The target is an mRNA interferase toxin of the RelE/StbE family, from a type II toxin-antitoxin system in Eggerthellaceae. The site covers its N-terminal loop and the neighboring helices, where hydrophobic side chains mingle with polar ones.

Target sequence: MEPLPSFVRDVKRLLKRHADIAKLNTVVNLIAENTTASTKTLEQRHNMHVLKGPWKGHRECHVCNAGDWLLIWVVDHGVAYLERTGSHDELFR

Starting minibinder, 65 residues: MQLNVRPDYDNGEIEEIFADYKEYARQLERAGRSVDEDAFEEFLALFPDLSPASRLLLRVLVKAQ

This is the structural model for those sequences.
Amino acid sequence: MEPLPSFVRDVKRLLKRHADIAKLNTVVNLIAENTTASTKTLEQRHNMHVLKGPWKGHRECHVCNAGDWLLIWVVDHGVAYLERTGSHDELFR
Amino acid sequence: MQLNVRPDYDNGEIEEIFADYKEYARQLERAGRSVDEDAFEEFLALFPDLSPASRLLLRVLVKAQ
């Protein structure tokens, strides 16, 4: 699992804002587990889906059920590349 | 089979591990050695019970400095 530079910048911003990083960690651990059960949890509790258009083939989920906090990643050759995390406006401007 | 799983490290514990890494990196620099990705992975091997998210957060903190 590899953080892209854009993800590093997004997390640095979240840390400065004192975001509840434990919620992000929960989702990251589900992605890393990569089982049928963890995928179901991502789908059912975190609204995980595959994006269309410019982000075709990339995955998105909601870090928490309340609020506007997304995580975007792509899987390539068995490696999850974490791309972006933050509000819808921050990620899709 | 894993019957007892340690809860993941909290943010304070991660910050303490990151402070330990910074001291490790200073020791490498004083010894004239490169502080690179291999050095970071050698350090992380000292904490085999780190979750993937905890390892990722430490990597983010290193890249963000």
């Amino acid at each position: 699992m590899e953080p892209l530079p854009s993800f590093v910048r997004d997390v640095k911003r979240l840390l400065k804002r004192h975001a509840d990083i434990a919620k992000l960690n929960t989702v990251v651990n589900l992605i890393a587990e990569n089982t049928t059960a963890s995928t179901k949890t991502l789908e059912q509790r975190h609204n995980m889906h595959v994006l269309k258009g410019p982000w075709k083939g990339h995955r998105e989920c909601h870090v928490c059920n309340a609020g506007d906090w997304l995580l975007i990643w792509v899987v390539d050759h068995g490696v999850a590349y974490l791309e972006r995390t933050g509000s819808h406006d921050e990620l899709f401007r | 089979m894993q019957l007892n799983v340690r809860p993941d490290y909290d943010n304070g514990e991660i910050e303490e591990i990151f402070a330990d890494y910074k001291e490790y990196a200073r020791q490498l620099e004083r010894a004239g050695r490169s502080v690179d990705e291999d050095a970071f992975e050698e350090f992380l091997a000292l904490f085999p019970d780190l979750s993937p998210a905890s390892r990722l957060l430490l990597r983010v903190l290193v890249k963000a400095q």

The starting binder met this site mainly with its third helix, which lay across the target's Pro3, Phe7, Val11 and Val28. Each trial made one or more replacements in the best design so far, called the parent. Every structure and binding outcome here was computed, and none was measured.

## Trial 1: Leu57→Phe

Predicted affinity after Leu57→Phe turned out lower. Leu57, in the binder's third helix, had only grazed the target's Val11, Ile21 and Asn25. A larger ring might have reached further, but the variant had no reliable pose, leaving the cause unclear.

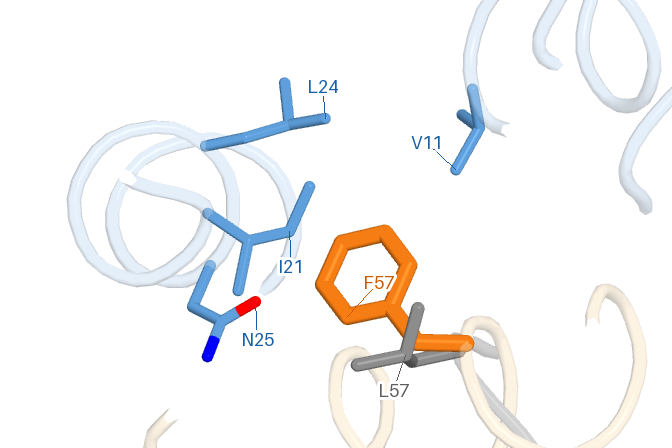
Leu57→Phe near the target's Val11, Ile21 and Asn25, with the old side chain gray, the new one orange and target residues blue. Only one of the repeated predictions is pictured each time, with dashes for its possible hydrogen bonds; the text goes by what most predictions agree on, which may be fewer bonds.

## Trial 2: Asn11→Leu, Ala53→Leu, Lys63→Val

Under Asn11→Leu, Ala53→Leu and Lys63→Val, the modelled interface became weaker. The binder's loop residue Asn11 had brushed the target's Ile21, and Lys63 had rested on Pro3 and Val8. Ala53 had sat against Asn25 and Val28, its backbone hydrogen-bonded to Asn29. Leucine may have crowded that spot, but no dependable pose emerged and the replacements could not be separated.

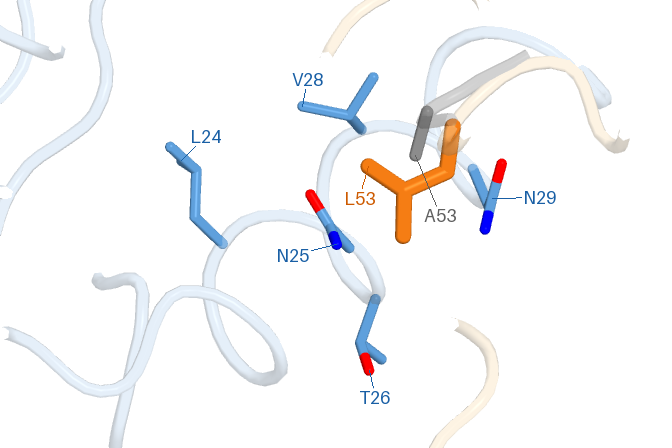
Ala53→Leu laid onto the parent's pose, beside the target's Asn25, Val28 and Asn29.

## Trial 3: Leu57→Trp

For binding the target, Leu57→Trp was predicted to make the binder inferior to the parent. Leucine's light touch on the target's Val11, Ile21 and Asn25 gave way to an uncertain pose. As with phenylalanine, extra bulk did not help this parent.

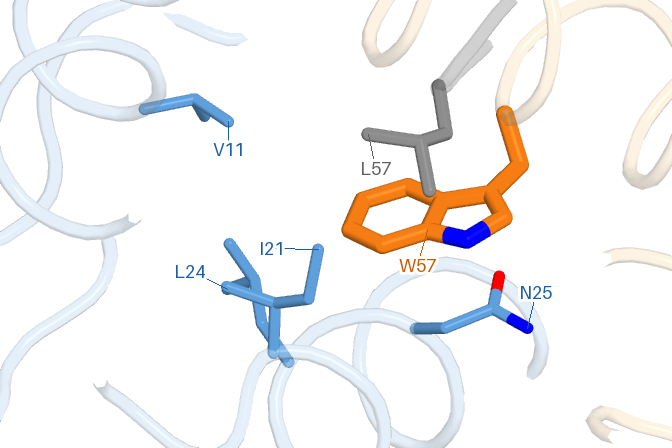
Leu57→Trp near the target's Val11, Ile21, Leu24 and Asn25.

## Trial 4: Ala53→Gly, Val60→Ser, Ala64→Val

The binder carrying Ala53→Gly, Val60→Ser and Ala64→Val was predicted to grip less tightly. Its Val60 had covered the target's Pro3, Phe7, Val8 and Val11, while Ala64 had skimmed Val8 and Lys12. Serine offers little to a greasy patch, and glycine tends to loosen helices. Either could have contributed, though the model gave no clear pose.

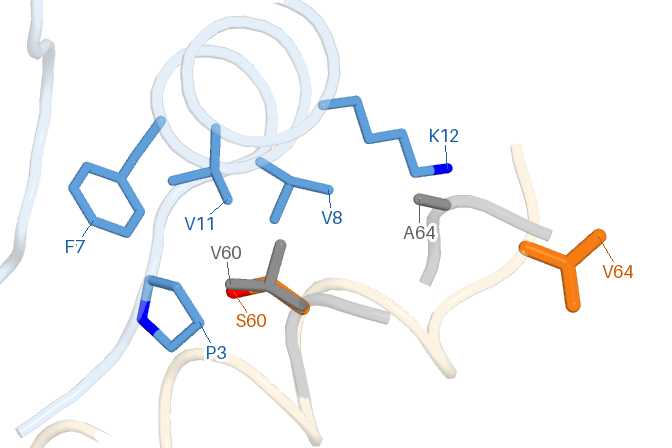
Val60→Ser and Ala64→Val facing the target's Pro3, Phe7, Val8, Val11 and Lys12.

## Trial 5: Ser51→Leu, Arg59→Gln, Leu61→Gln

Together, Ser51→Leu, Arg59→Gln and Leu61→Gln weakened predicted binding. Ser51, in the loop before the binder's third helix, had lightly touched the target's Asn29. Arg59 had leaned on Pro3, and Leu61 had just reached Leu15. The variant could not be placed with confidence, and no single replacement could be blamed.

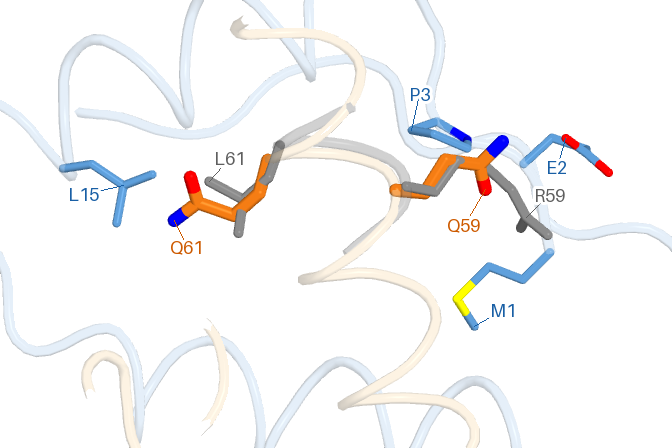
Arg59→Gln and Leu61→Gln laid onto the parent's pose, with the target's Pro3 and Leu15.

## Trial 6: Arg59→Trp

For the Arg59→Trp variant, computed binding deteriorated. The binder's arginine had lain against the target's Pro3. Aromatic rings often stack well on proline, but this one produced no trustworthy pose, and the contacts did not reveal why.

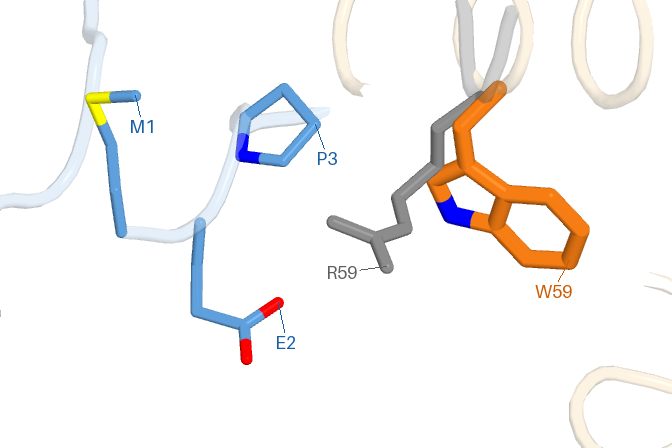
Arg59→Trp beside the target's Met1, Glu2 and Pro3.

## Trial 7: Leu56→Tyr

Expected affinity following Leu56→Tyr came out lower. The binder's Leu56 had nestled among the target's Met1, Pro3, Phe7, Val28 and Leu82, whereas the tyrosine variant had no settled pose. Its hydroxyl may have been costly to bury in such nonpolar surroundings.

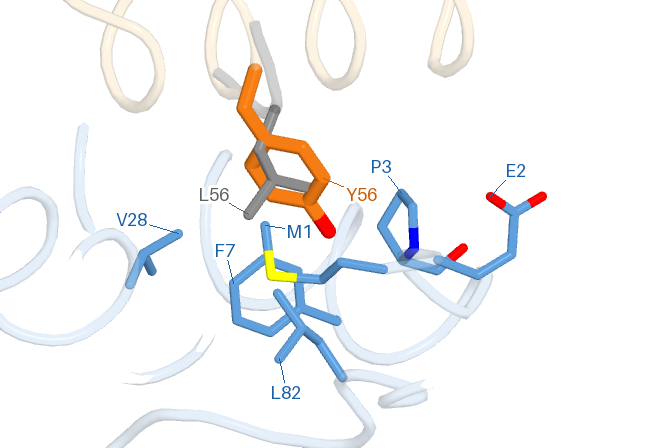
Leu56→Tyr among the target's Met1, Pro3, Phe7, Val28 and Leu82.

## Trial 8: Arg59→Ile

With Arg59→Ile, the predicted interface grew weaker. No reliable pose replaced the one in which arginine met the target's Pro3. Glutamine, tryptophan and isoleucine all lack arginine's positive charge, which might matter near the target's Glu2, although no salt bridge was seen.

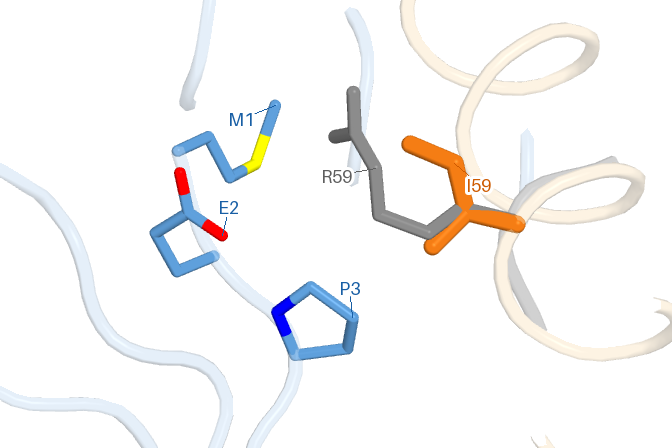
Arg59→Ile next to the target's Met1, Glu2 and Pro3.

## Trial 9: Ala53→Gln

Ala53→Gln left the binder inferior to the parent in predicted binding. Alanine had let the helix lie close to the target's Asn25 and Val28, with its backbone bonded to Asn29. The variant's pose was uncertain, plausibly because glutamine needed more room.

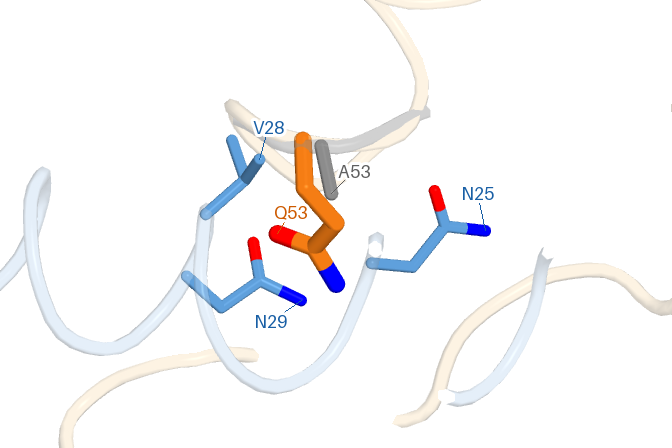
Ala53→Gln laid onto the parent's pose, against the target's Asn25, Val28 and Asn29.

## Trial 10: Ser51→Val, Pro52→Thr, Leu57→Phe

The form with Ser51→Val, Pro52→Thr and Leu57→Phe held the target less tightly in the model, with no convincing pose. The binder's Pro52 had rested on the target's Ala32, while Ser51 and Leu57 had made only glancing contacts. Serine and proline suit the start of a helix, so losing them may have hurt, but Leu57→Phe had already lowered this parent's predicted binding alone.

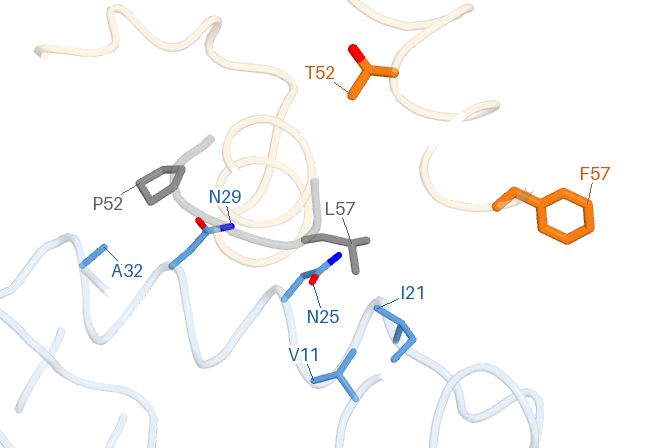
Leu57→Phe and Pro52→Thr laid onto the parent's pose, with the target's Val11, Ile21, Asn25 and Ala32.

## Trial 11: Asn11→Leu, Ala53→Asp, Arg59→Leu

The combined effect of Asn11→Leu, Ala53→Asp and Arg59→Leu was to weaken modelled binding. The original residues had met the target at Ile21, around Val28 and at Pro3, respectively, and the variant could not be reliably placed. Aspartate may have brought unwelcome bulk and charge near the target's Val28, though its share of the loss was unknown.

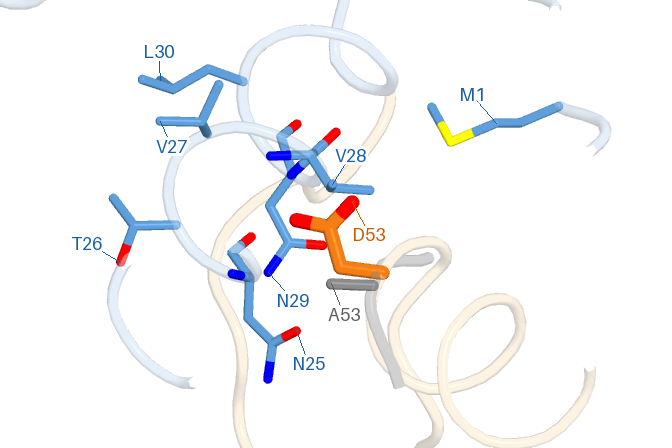
Ala53→Asp laid onto the parent's pose, near the target's Asn25, Val28 and Asn29.

## Trial 12: Ala64→Arg

For the Ala64→Arg variant, predicted binding worsened. Ala64, near the binder's C-terminus, had skimmed the target's Val8 and Lys12. A long, positive side chain could have crowded or repelled that lysine, but there was no firm pose to confirm it.

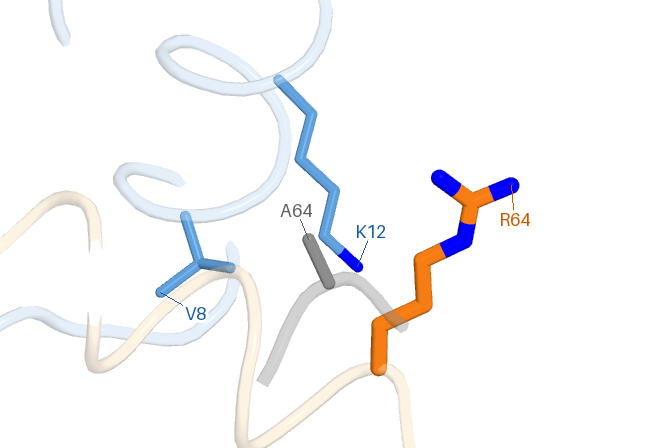
Ala64→Arg facing the target's Val8 and Lys12.

## Trial 13: Leu61→Ser

Computed affinity after Leu61→Ser fell, and the pose became uncertain. The binder's leucine had made only marginal contact with the target's Leu15. Serine may have removed useful hydrophobic surface or support for the binder's own fold. The starting design remained the parent.

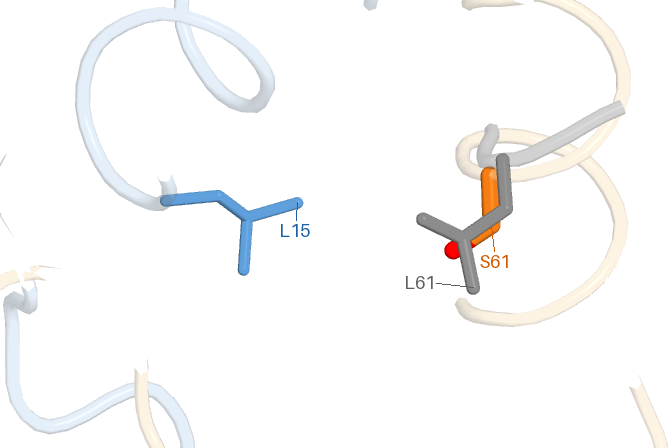
Leu61→Ser laid onto the parent's pose, opposite the target's Leu15.

## Trial 14: Leu56→Phe

Under Leu56→Phe, the predicted interface became much stronger, and this variant became the parent. The ring kept leucine's contacts with the target's Met1, Pro3, Val28 and Leu82, lost Phe7 and gained Glu2. Phenylalanine is tyrosine without the hydroxyl, which suggests that this hollow welcomed a larger side chain provided it was nonpolar.

The whole binder also shifted. In its first helix, Ile14 reached the target's Asn25, and Glu15 hydrogen-bonded to the backbone of Ile21 while coming close to the similarly charged Asp20. The binder's Asp8 lost its hydrogen bond to Asn29, Pro52 left Ala32, and Ala53 left Asn25. The gain may therefore have reflected the new seating as well as the ring itself.

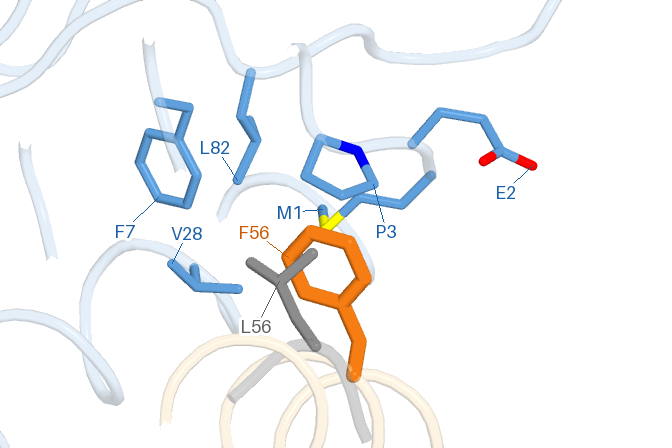
Leu56→Phe among the target's Met1, Glu2, Pro3, Phe7, Val28 and Leu82.

## Trial 15: Leu57→Phe

In predicted binding, Leu57→Phe made the binder superior to the parent, and it was carried forward. In the shifted pose, the binder's Leu57 already pressed against the target's Leu24 and Asn25. Phenylalanine kept both and extended to the hydrophobic Ile21. The same replacement had hurt in trial 1, so its value apparently depended on Phe56 and the accompanying pose.

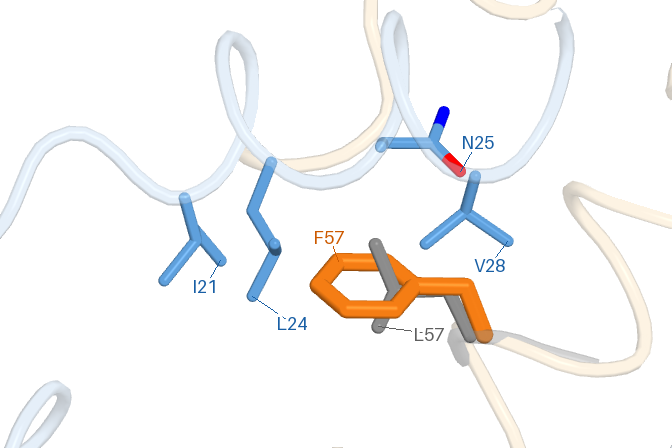
Leu57→Phe with the target's Ile21, Leu24, Asn25 and Val28.

## Trial 16: Ala53→Gln

The Ala53→Gln form was predicted to grip far less tightly. Alanine had sat snugly against the target's Asn29, but glutamine only brushed Asn29 and Ala32. The binder's Asn11 lost its backbone hydrogen bond to Asn25 and came to rest on Ala22, while Ile14 lost both Ala22 and Asn25. The longer side chain seemed to pry the partners apart, consistent with trial 9.

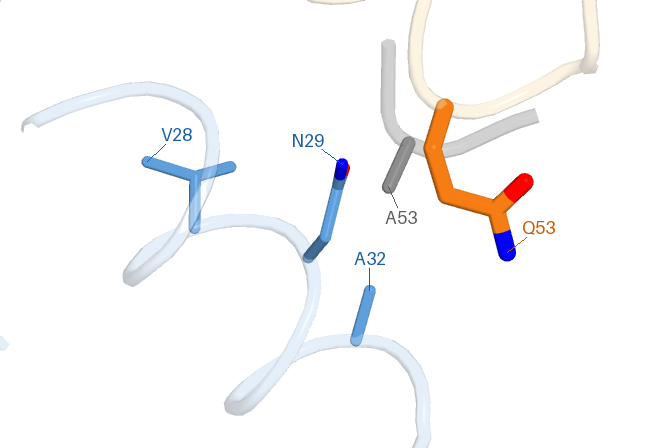
Ala53→Gln beside the target's Val28, Asn29 and Ala32.

## Trial 17: Leu61→Phe

Leu61→Phe sharply weakened predicted binding. The binder's Leu61 had by now settled against the target's Leu15 and Ile21, and the variant had no credible pose. Since smaller or polar substitutes had also fared poorly, leucine's shape probably mattered along with its hydrophobicity.

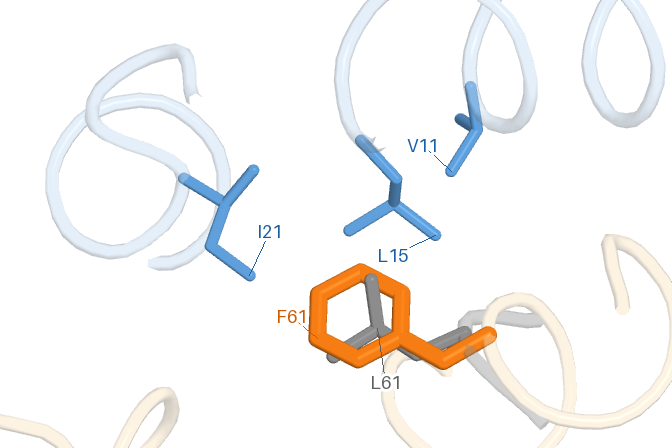
Leu61→Phe near the target's Val11, Leu15 and Ile21.

## Trial 18: Val60→Trp

For the Val60→Trp variant, modelled binding deteriorated greatly. The binder's valine had fitted against the target's Pro3, Phe7 and Val11. With tryptophan the model found no secure pose, perhaps because the bulky indole could not fit where compact valine had.

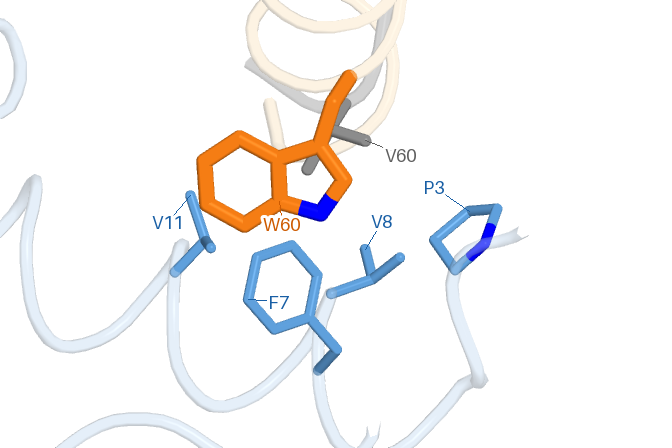
Val60→Trp laid onto the parent's pose, against the target's Pro3, Phe7, Val8 and Val11.

## Trial 19: Asn11→Asp, Glu15→Asn, Asp49→Asn

Predicted affinity following Asn11→Asp, Glu15→Asn and Asp49→Asn turned out higher, and all three were kept. The binder's Glu15 had touched the target's Ile21 but sat near the negative Asp20. Neutral Asn15 hydrogen-bonded to Asp20 instead. Asp11 gave up asparagine's hydrogen bonds to Asn25 and Asn29, retaining only faint contact, and loop position 49 had no steady target contact before or after. Relief of charge repulsion was a plausible explanation, but no variant isolated it.

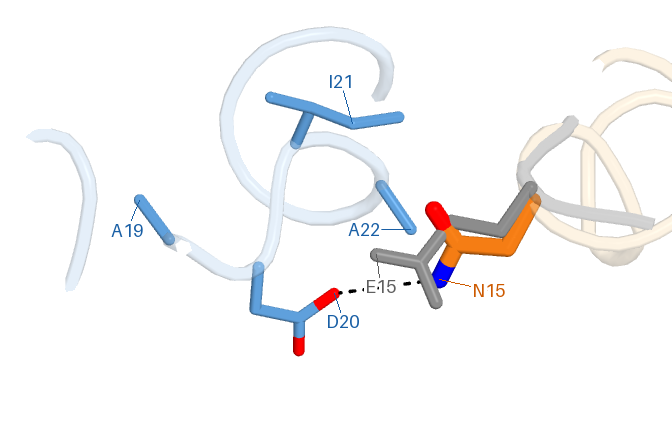
Glu15→Asn beside the target's Asp20, Ile21 and Ala22.

## What this target wants

The best design came from trial 19 and carried Asn11→Asp, Glu15→Asn, Asp49→Asn, Leu56→Phe and Leu57→Phe. It had a confidently modelled interface and far better predicted binding than the start.

Final sequence: MQLNVRPDYDDGEINEIFADYKEYARQLERAGRSVDEDAFEEFLALFPNLSPASRFFLRVLVKAQ

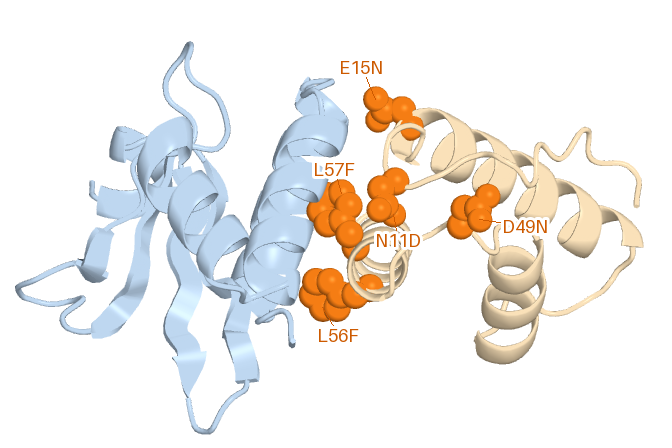
The final complex, with the target pale blue, the binder pale orange and side chains that differ from the start as orange spheres.

The predictions favor a hydrophobic face on the binder's third helix, sized position by position. Phenylalanine at 56 suits the hollow around the target's Met1, Pro3, Val28 and Leu82. With it in place, phenylalanine at 57 suits Ile21 and Leu24. Compact Val60 covers Pro3, Phe7 and Val11, and Leu61 meets Leu15 and Ile21. Alanine is favored at 53, against Val28 and Asn29, and at 64, against Val11 and Lys12.

Around this core, the final model has the binder's Ser51 hydrogen-bonding to the target's Asn29, Ser54 to Asn25 and Asn29, and neutral Asn15 to Asp20. The binder's Ile14 rests on Ala22 and Asn25, Phe18 on Leu15, and Lys63 on Val8. None of these binder residues was tested alone.

The predictions argue against tyrosine at 56, longer side chains at 53, tryptophan at 60, phenylalanine or serine at 61, arginine at 64 and, more tentatively, an acidic residue facing the target's Asp20. Tryptophan at 57 and replacements of Arg59 were also disfavored, but were tried only in the starting design, and position 57 showed that a preference can change once the pose shifts.